User: How does an antibody grip a surface where acidic and basic side chains crowd around exposed hydrophobic ones? The target is the TRAM domain of Prochlorococcus marinus RimO, the ribosomal protein uS12 methylthiotransferase.

Target: QSYVGSKMKILVEKISDNNELIGRSYNFAPEIDGTVILSVKDKIDLKNYSGKFVEANISFADEYDLYGETLK

Starting Fv: VH: QVQLVQSGAEVKKPGSSVKVSCKASGGTLGHPYINWVRQAPGQGLEWMGGIWLLSGTPNYAQKFQGRVTITADKSTSTAYMELSSLRSEDTAVYYCARVHRTRGRGYTQQEVWGQGTTVTVSS VL: QSVLTQPPSASGTPGQRVTISCSGSSSNDEYSGINWYQQLPGTAPKLLIYDDDERPSGVPDRFSGSKSGTSASLAISGLQSEDEADYYCAALDLDTQDKVFGGGIKLTVL

Folding the sequences together gives this model.
């Protein structure tokens, strides 16, 4: 819950069959250990996101995972 | 345990619209994404679109762009799919499905499917 | 253009291991994992495998998935009469962002 409303830099690891970017937080929130699941705000080239960083707003958290949306 | 209960069967005339509901029972719609999939008699599965519940942002299959509208109402735990300008080839069973994660890191995922709603389009 | 191709039918006998295939374009296979669905007659589909080889809780381990190149497979070991169903593969087409299902394969248990 403490991460809700935060802007975070997320390393994308894969893309789900539900139009989701799945990744993990990278280095700016050292206590974050879970998966980050992002909707894509704008239609962008999904094929090239794997292995790259995106900026995202975090809007929801459950026990282990963070959820949000890309800034672009 | 969450179940998705869909609205009842409908018979529609060509040119009209249908709006199918999908209500969470035993919980909420949850997170984060609801898919809509249809199946014409004797045919395979066809994705129509979905909705990201946190933002309310829909995604539509290219084939249905302009004819389908997908929405959700968190206060009633209900998702909706509306298909307009109905034709006989829109006769199908319409399913909603919710992705559900049961453990962190996205390690274990399940899908919960509604029972399906039969829509028959005939004159 | 992304197309997931499945043979129309397959068969096996009780206790046998059977493998069901799904072929797609290589561009989609690198970025979205393959899901597998079982559909028993008159029922909604059920997710068996997600992300190529992951099994939801409650799905028996005799169901397994794999992917090699542009081809994905669902294996069913210890085949049972209850496994007679239609099986669909599915993935996100990363170019169109449409979810795509294969045409389905009817598995008969003899």
């Amino acid at each position: 819950q403490s991460y809700v409303g935060s802007k975070m830099k997320i390393l994308v690891e894969k893309i789900s069959d539900n139009n989701e970017l799945i990744g993990r937080s990278y280095n700016f929130a050292p206590e974050i250990d879970g998966t980050v699941i992002l909707s894509v705000k704008d239609k962008i080239d999904l094929k090239n996101y794997s292995g790259k960083f995106v900026e995202a707003n975090i809007s929801f958290a459950d026990e282990y995972d963070l959820y949000g949306e890309t800034l672009k | 345990q969450v179940q998705l209960v869909q609205s009842g069967a409908e018979v529609k005339k060509p040119g009209s619209s249908v709006k199918v509901s999908c209500k969470a029972s035993g919980g909420t719609l949850g997170h984060p994404y609801i898919n809509w999939v249809r199946q014409a008699p004797g045919q395979g599965l066809e994705w129509m679109g979905g909705i990201w519940l946190l933002s309310g942002t829909p995604n539509y299959a290219q084939k249905f762009q302009g004819r389908v509208t997908i929405t959700a109402d968190k206060s009633t735990s209900t998702a909706y799919m509306e298909l307009s300008s109905l034709r006989s080839e829109d006769t199908a069973v319409y399913y909603c499905a919710r992705v559900h994660r049961t453990r962190g890191r996205g390690y274990t995922q399940q899908e919960v499917w509604g029972q399906g709603t039969t829509v028959t389009v005939s004159s | 253009q992304s197309v997931l191709t499945q043979p129309p039918s397959a068969s096996g006998t009780p206790g046998q291991r059977v493998t069901i295939s799904c072929s797609g374009s290589s561009s989609n296979d690198e970025y979205s994992g393959i899901n597998w669905y079982q559909q028993l007659p008159g029922t909604a589909p059920k997710l068996l495998i997600y992300d190529d080889d992951e099994r939801p809780s409650g799905v028996p381990d005799r169901f397994s998935g794999s992917k090699s190149g542009t081809s994905a497979s669902l294996a069913i070991s210890g085949l049972q009469s209850e496994d007679e169903a239609d099986y669909y593969c599915a993935a996100l087409d990363l170019d169109t962002q449409d979810k795509v299902f294969g045409g389905g394969i009817k598995l008969t248990v003899l």

Model: It must cover the hydrophobic patches while giving buried charges partners. All structures and outcomes here are computed rather than measured. Numbering is sequential along each chain; binder residues are introduced by VH or VL, and the rest are the target's.

User: VH His31 touches Phe60 and Tyr67; VL Leu92 touches Asp17 and Asn19. Are VH histidine 31 to arginine and VL leucine 92 to alanine likely to reinforce the interaction?

Model: No, it is likely left as is, so the start remains the running best. Arginine adds a salt bridge to Asp62 while alanine loses Asn19, possibly an even trade.

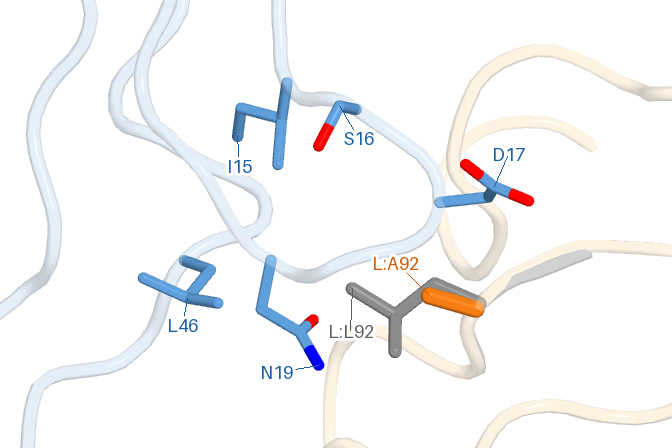
VL leucine 92 to alanine, old side chain gray and new orange, with target Asp17 and Asn19 in blue. Dashes in these pictures mark polar contacts in a single prediction; the text counts only contacts that most of the models share.

User: VH Arg105 pairs with Asp33 and VL Asp95 with Lys47; VH Arg103 grazes Tyr64, and VL Ser32 grazes Ile15. How do VH arginines 103 and 105 to histidine, with VL serine 32 to tryptophan and aspartate 95 to glutamine, affect the bound state?

Model: The modelled bound state is destabilised. Tryptophan covers Lys14 and Ile15 in a shifted pose, but losing both salt bridges probably costs more.

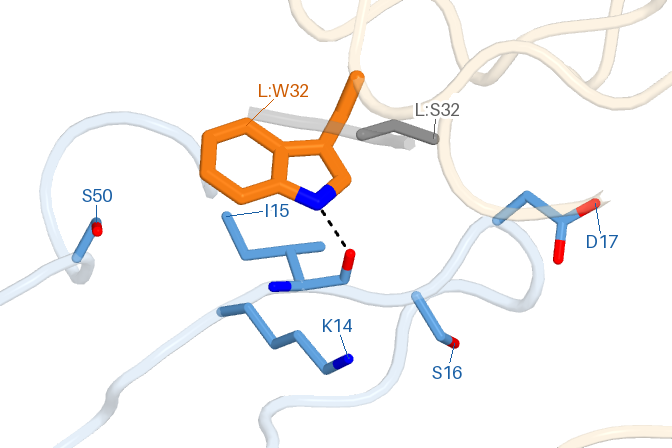
VL serine 32 to tryptophan, with Lys14 and Ile15.

User: VH Pro32 touches Tyr67, and VL Gln97 lies against Lys43 and Leu46. What happens to affinity with VH histidine 31 to arginine and proline 32 to alanine, plus VL leucine 92 to alanine and glutamine 97 to serine?

Model: Predicted affinity holds steady. Serine hydrogen-bonds to the Ile44 backbone, but both alanines surrender packing, perhaps cancelling any gain.

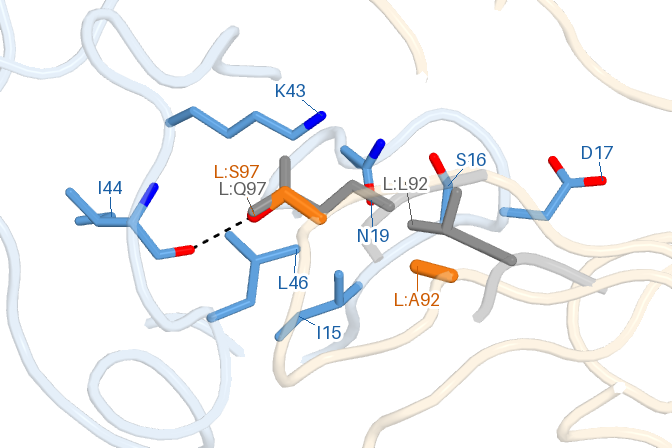
VL glutamine 97 to serine and leucine 92 to alanine, with Asn19 and Ile44.

User: With only VH histidine 31 to arginine and VL glutamine 97 to serine, does the variant bind more tightly than the running best?

Model: Yes, more tightly by prediction, and both mutations carry forward. Arginine rests on Phe60, and serine bonds to the Lys43 backbone. A short polar side chain may fit that loop better, though neither mutation is isolated.

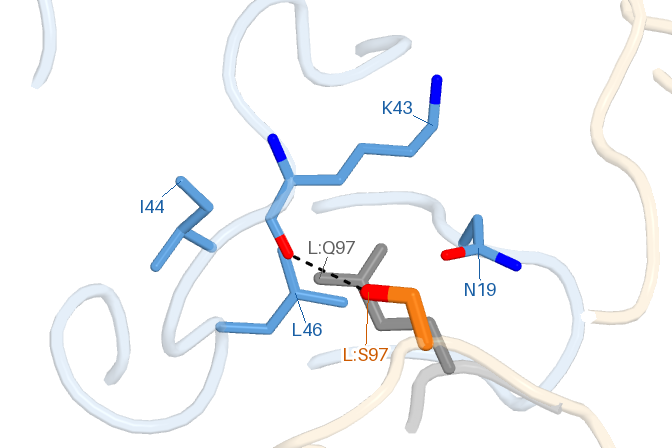
VL glutamine 97 to serine, with Asn19 and Lys43.

User: VH Arg101 now touches Ile37 and pairs with Asp65; VL Gly33 grazes Ile15. Is the interaction likely reinforced by VH arginine 101 to tryptophan and VL glycine 33 to alanine, plus, at noncontacting positions, VH leucine 29 to tyrosine and VL aspartate 98 to glutamate?

Model: No, likely undermined. Tryptophan reaches Glu20 and Ile22, and alanine reaches Lys14, but the pose shifts and VH Trp52 leaves Ile37 and Leu38, which may outweigh those gains.

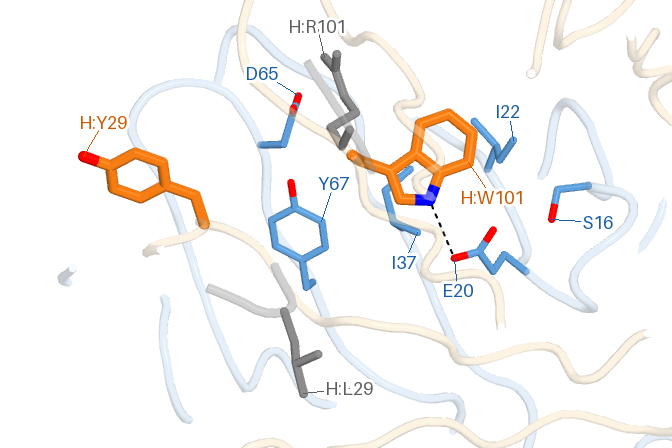
VH arginine 101 to tryptophan and leucine 29 to tyrosine, with Glu20, Ile22 and Ile37.

User: In VH, Tyr33 touches target Asn18, Leu54 touches target Phe60 and Tyr67, and Pro58 is free. VH Tyr107 bonds to Glu20 and covers Ile22 and Ile37. How do VH tyrosine 33 to threonine, leucine 54 to isoleucine, proline 58 to threonine and tyrosine 107 to leucine affect the bound state?

Model: It is predicted to be unaltered. VH Leu107 loses the tyrosine's contacts, but new hydrogen bonds from the threonine residues to Asn18 and Lys43 may compensate.

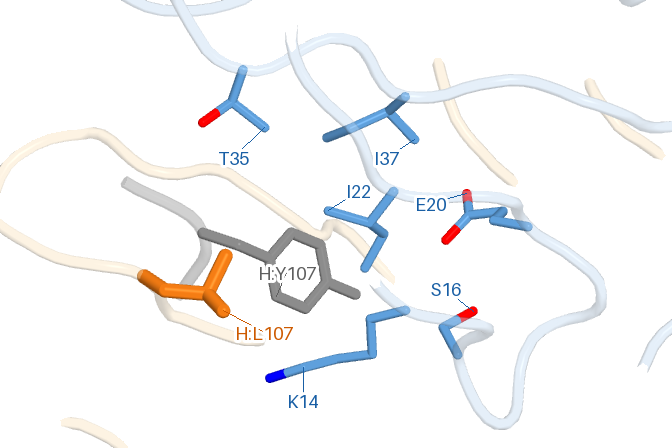
VH tyrosine 107 to leucine, with Glu20, Ile22 and Ile37.

User: VL Asp51 pairs with Lys14. What happens to affinity with VL aspartate 51 to lysine and, at glancing contacts, VL aspartate 29 to tyrosine, VL serine 32 to leucine and VH glycine 104 to valine?

Model: Computed affinity holds steady. That salt bridge disappears, but a shifted pose pairs VH Arg31 with Glu20 and VH Arg101 with Asp62, plausibly repaying the loss.

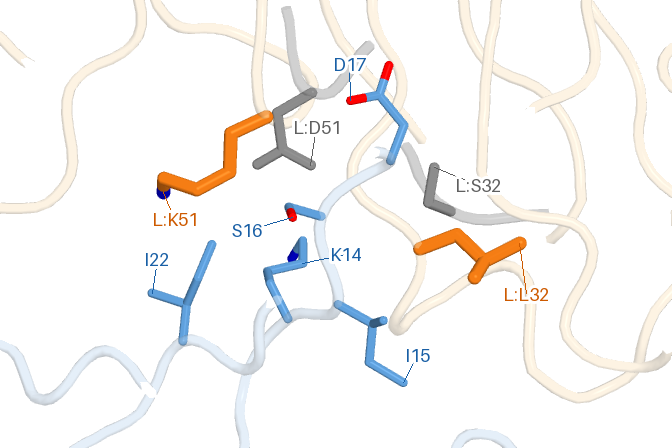
VL aspartate 51 to lysine and serine 32 to leucine, with Lys14 and Ile15.

User: VL Asp29 grazes Lys47. Does combining VL aspartate 29 to asparagine and leucine 92 to alanine with VH tyrosine 33 to glutamine and tyrosine 107 to leucine tighten binding?

Model: No, this variant is expected to bind less tightly. Glutamine bonds to the Asn18 backbone, but VH Leu107 has no lasting contact and VH Arg101 loses Asp65, apparently without enough compensation.

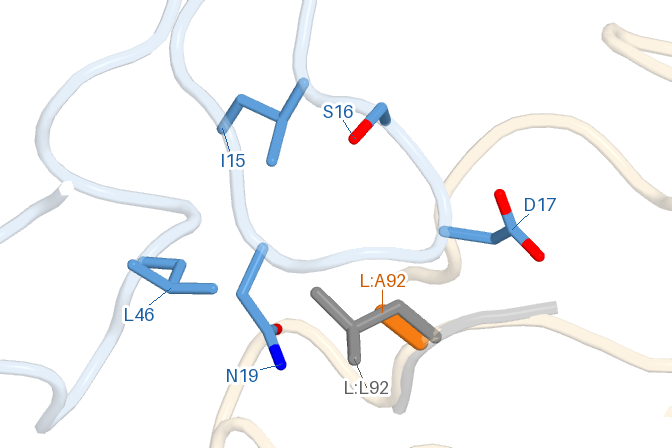
VL leucine 92 to alanine, with Asp17 and Asn19.

User: VH Ile34 makes no lasting contact. Are VH isoleucine 34 to valine and tyrosine 107 to leucine, with VL aspartate 29 to asparagine and leucine 92 to alanine, likely to reinforce the interaction?

Model: No, it is likely undermined slightly. VH Leu107 touches Lys14 and Ile22, which may only partly replace the tyrosine's packing and its bond to Glu20.

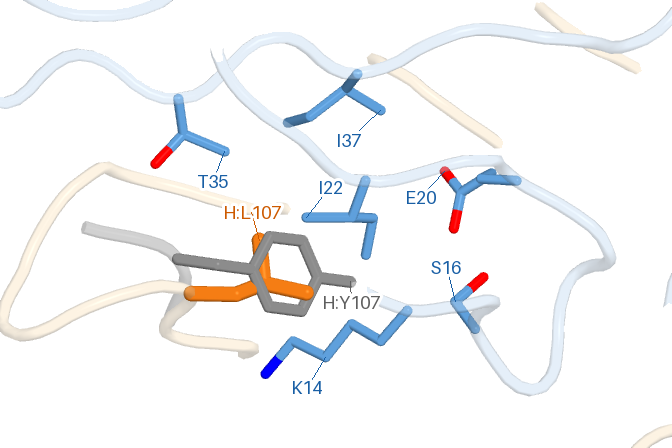
VH tyrosine 107 to leucine, with Lys14, Glu20 and Ile22.

User: VL Asn35 and VL Lys99 both hold Asp17, while VH Arg31 touches Phe60 and VH Arg101 pairs with Asp65. How do VH arginine 31 to tyrosine and arginine 101 to valine, with VL asparagine 35 to histidine and lysine 99 to tyrosine, affect the bound state?

Model: It is predicted to be greatly destabilised. No reliable pose emerges, so new contacts are unknown. Removing three positive charges near acidic residues is a plausible cause.

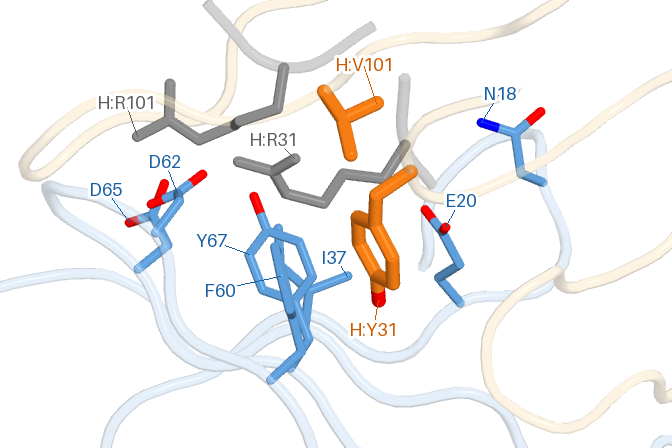
VH arginine 101 to valine and arginine 31 to tyrosine, with Phe60 and Asp65.

User: VL Gly33 still skims Ile15, and VL Leu92 touches Asp17 and Asn19. What happens to affinity with VH isoleucine 34 to valine, plus VL glycine 33 to alanine, leucine 92 to alanine and aspartate 98 to glutamate?

Model: Predicted affinity rises, and all four join the running best. VL Ala33 rests on Lys14 and bonds backbone to backbone with Ile15, while VL Ala92 keeps Asn19. Alanine is less flexible than glycine and may steady that loop, but the credit belongs to the set.

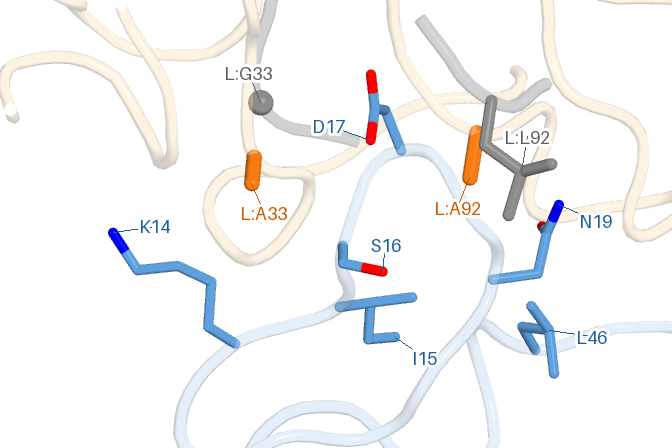
VL leucine 92 and glycine 33 to alanine, with Lys14, Ile15 and Asn19.

User: VH Tyr107 now covers Ile22 and Thr35; VH His100 is free. Do VH leucine 29 to tyrosine, tyrosine 33 to threonine, histidine 100 to glutamate and tyrosine 107 to leucine tighten binding?

Model: No, the modelled variant binds about as tightly. Threonine bonds to Glu20, leucine meets Tyr64, and VH Arg31 trades Asp62 for Glu20, seemingly an even exchange.

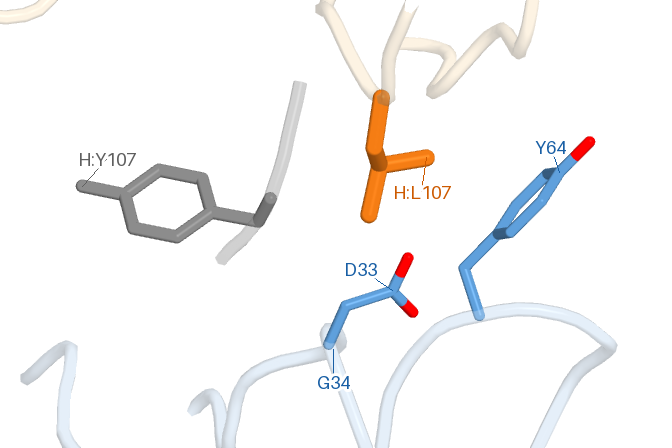
VH tyrosine 107 to leucine, with Asp33 and Tyr64, the old binder overlaid on the new pose.

User: VH Arg31 currently pairs with Asp62, and VL Ser97 bonds to the Lys43 backbone. Are VH arginine 31 to histidine, tyrosine 33 to arginine and tyrosine 107 to isoleucine, with VL serine 97 to glutamine, likely to reinforce the interaction?

Model: No, it is likely undermined. Histidine bonds to Asp62, and glutamine to the Asp42 and Ile44 backbones. The cost may lie elsewhere: VH Trp52 loses Ile37 and Leu38, and VH Arg101 its salt bridge to Glu20.

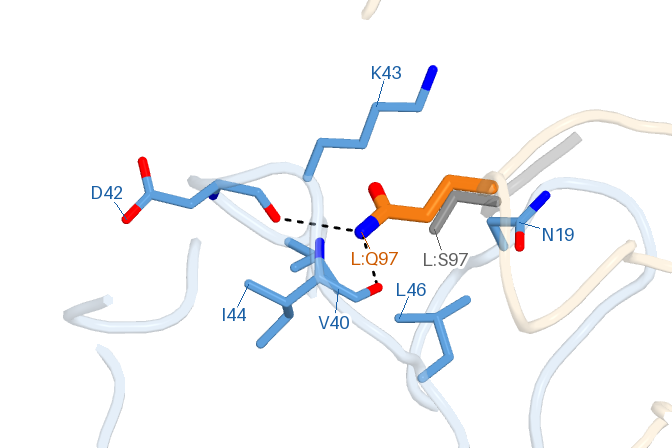
VL serine 97 to glutamine, with Asp42, Lys43 and Ile44.

User: VH Pro32 touches Tyr67, VH Gln109 grazes Asp17, and VL Ala92 touches Asn19. How do VH proline 32 to alanine and glutamine 109 to tyrosine, with VL alanine 92 to proline and serine 97 to glutamine, affect the bound state?

Model: The computed bound state is probably destabilised. VL Pro92 meets Ser16 and Asp17, but VH positions 31 and 32 both release Tyr67, which may matter more.

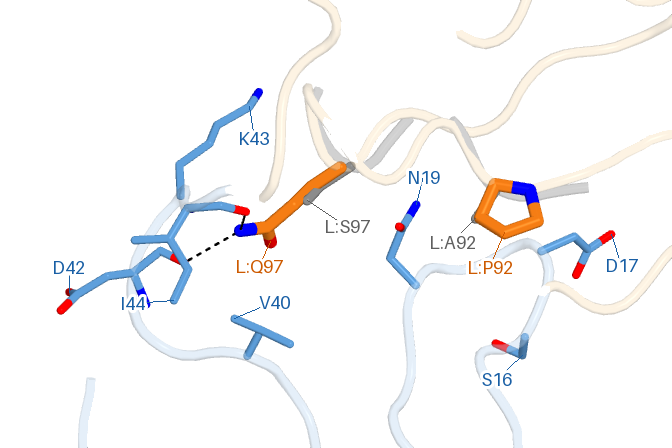
VL serine 97 to glutamine and alanine 92 to proline, with Asp17 and Lys43.

User: VH Arg103 and VH Gly104 skim Tyr64; VL Asp52 pairs with Lys14. What happens to affinity with VH proline 32 to tyrosine, arginine 103 to lysine and glycine 104 to methionine, plus VL aspartate 52 to glutamine?

Model: Expected affinity holds steady. Lysine meets Thr35 and methionine covers Tyr64, perhaps balancing the lost salt bridge and Tyr67 packing.

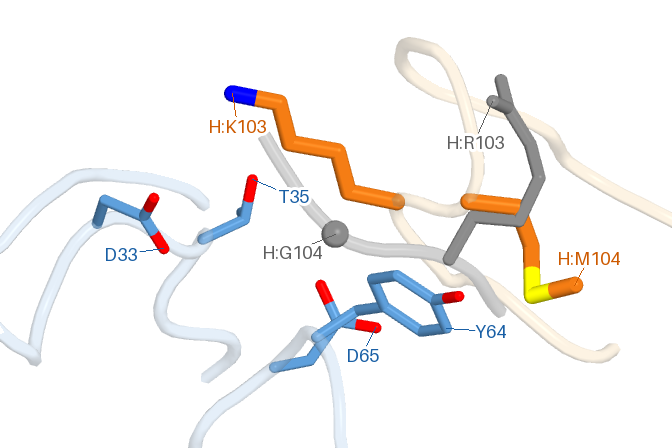
VH arginine 103 to lysine and glycine 104 to methionine, with Thr35 and Tyr64.

User: VH Arg101 pairs with Glu20 and touches Ile37, VH Pro58 grazes Lys43, and VH Thr108 is free. Do VH proline 58 to threonine, arginine 101 to tryptophan, tyrosine 107 to leucine and threonine 108 to isoleucine tighten binding?

Model: Yes, predicted binding is tighter, and all four are kept. Tryptophan bonds to Glu20 while covering Ile22 and Ile37, and leucine touches Thr35 and Ile37. An indole seems suited to a hydrophobic patch edged by an acid. Both substitutions also appear in losing variants, so context probably matters.

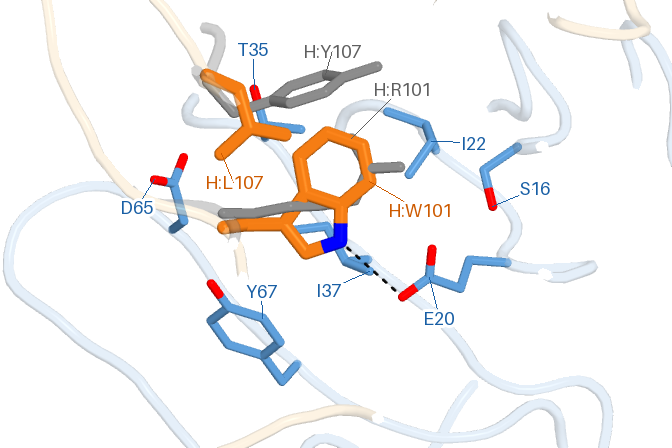
VH arginine 101 to tryptophan and tyrosine 107 to leucine, with Glu20, Ile22 and Ile37.

User: VH Arg31 rests on Phe60, VL Ser97 now bonds to the Ile44 backbone, and VL Glu54 is free. Are VH arginine 31 to histidine and tryptophan 101 to arginine, with VL glutamate 54 to asparagine and serine 97 to glutamine, likely to reinforce the interaction?

Model: No, it is likely undermined. Arginine pairs with Glu20 and glutamine keeps serine's partners, so local contacts explain little, though VH Pro32 and VH Trp52 lose Tyr67.

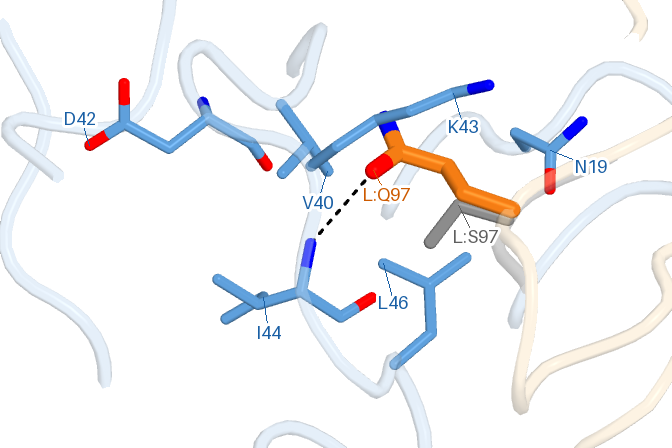
VL serine 97 to glutamine, with Asn19, Lys43 and Ile44.

User: Which design is best overall?

Model: The one that adds VH Thr58, Trp101, Leu107 and Ile108 to the earlier VH Arg31 and Val34 and VL Ala33, Ala92, Ser97 and Glu98. It is predicted to bind far better than the start, with moderate confidence in its interface.

Final Fv: VH: QVQLVQSGAEVKKPGSSVKVSCKASGGTLGRPYVNWVRQAPGQGLEWMGGIWLLSGTTNYAQKFQGRVTITADKSTSTAYMELSSLRSEDTAVYYCARVHWTRGRGLIQQEVWGQGTTVTVSS VL: QSVLTQPPSASGTPGQRVTISCSGSSSNDEYSAINWYQQLPGTAPKLLIYDDDERPSGVPDRFSGSKSGTSASLAISGLQSEDEADYYCAAADLDTSEKVFGGGIKLTVL

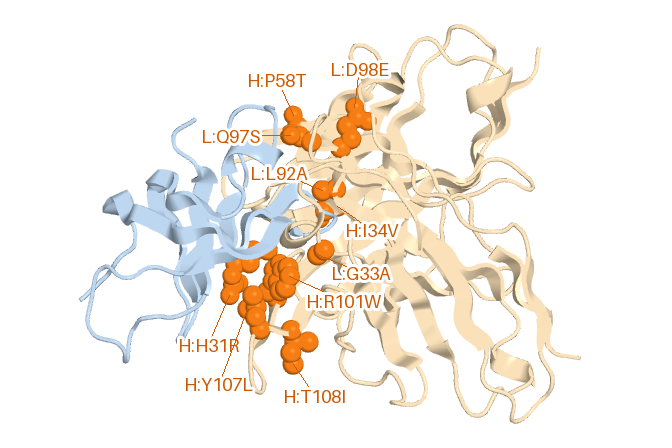
The final complex, target pale blue and binder pale orange, with mutated side chains as orange spheres.

User: What does this target want from a binder?

Model: The predictions favor hydrophobic cover around Ile22 and Ile37 from VH Trp52, Trp101 and Leu107. They favor packing against Phe60 and Tyr67 from VH Arg31, Pro32 and Leu54. Charges get partners: VL Asn35 and VL Lys99 for Asp17, VL Asp51 and VL Asp52 for Lys14, and VL Asp95 for Lys47. Small residues at VL 33 and 97 seem to suit close approach to the target's backbone.

They disfavor removing several salt bridges together, restoring glutamine at VL 97, and gaining local contacts at the expense of packing elsewhere. Because the mutations come in groups, each preference remains an inference.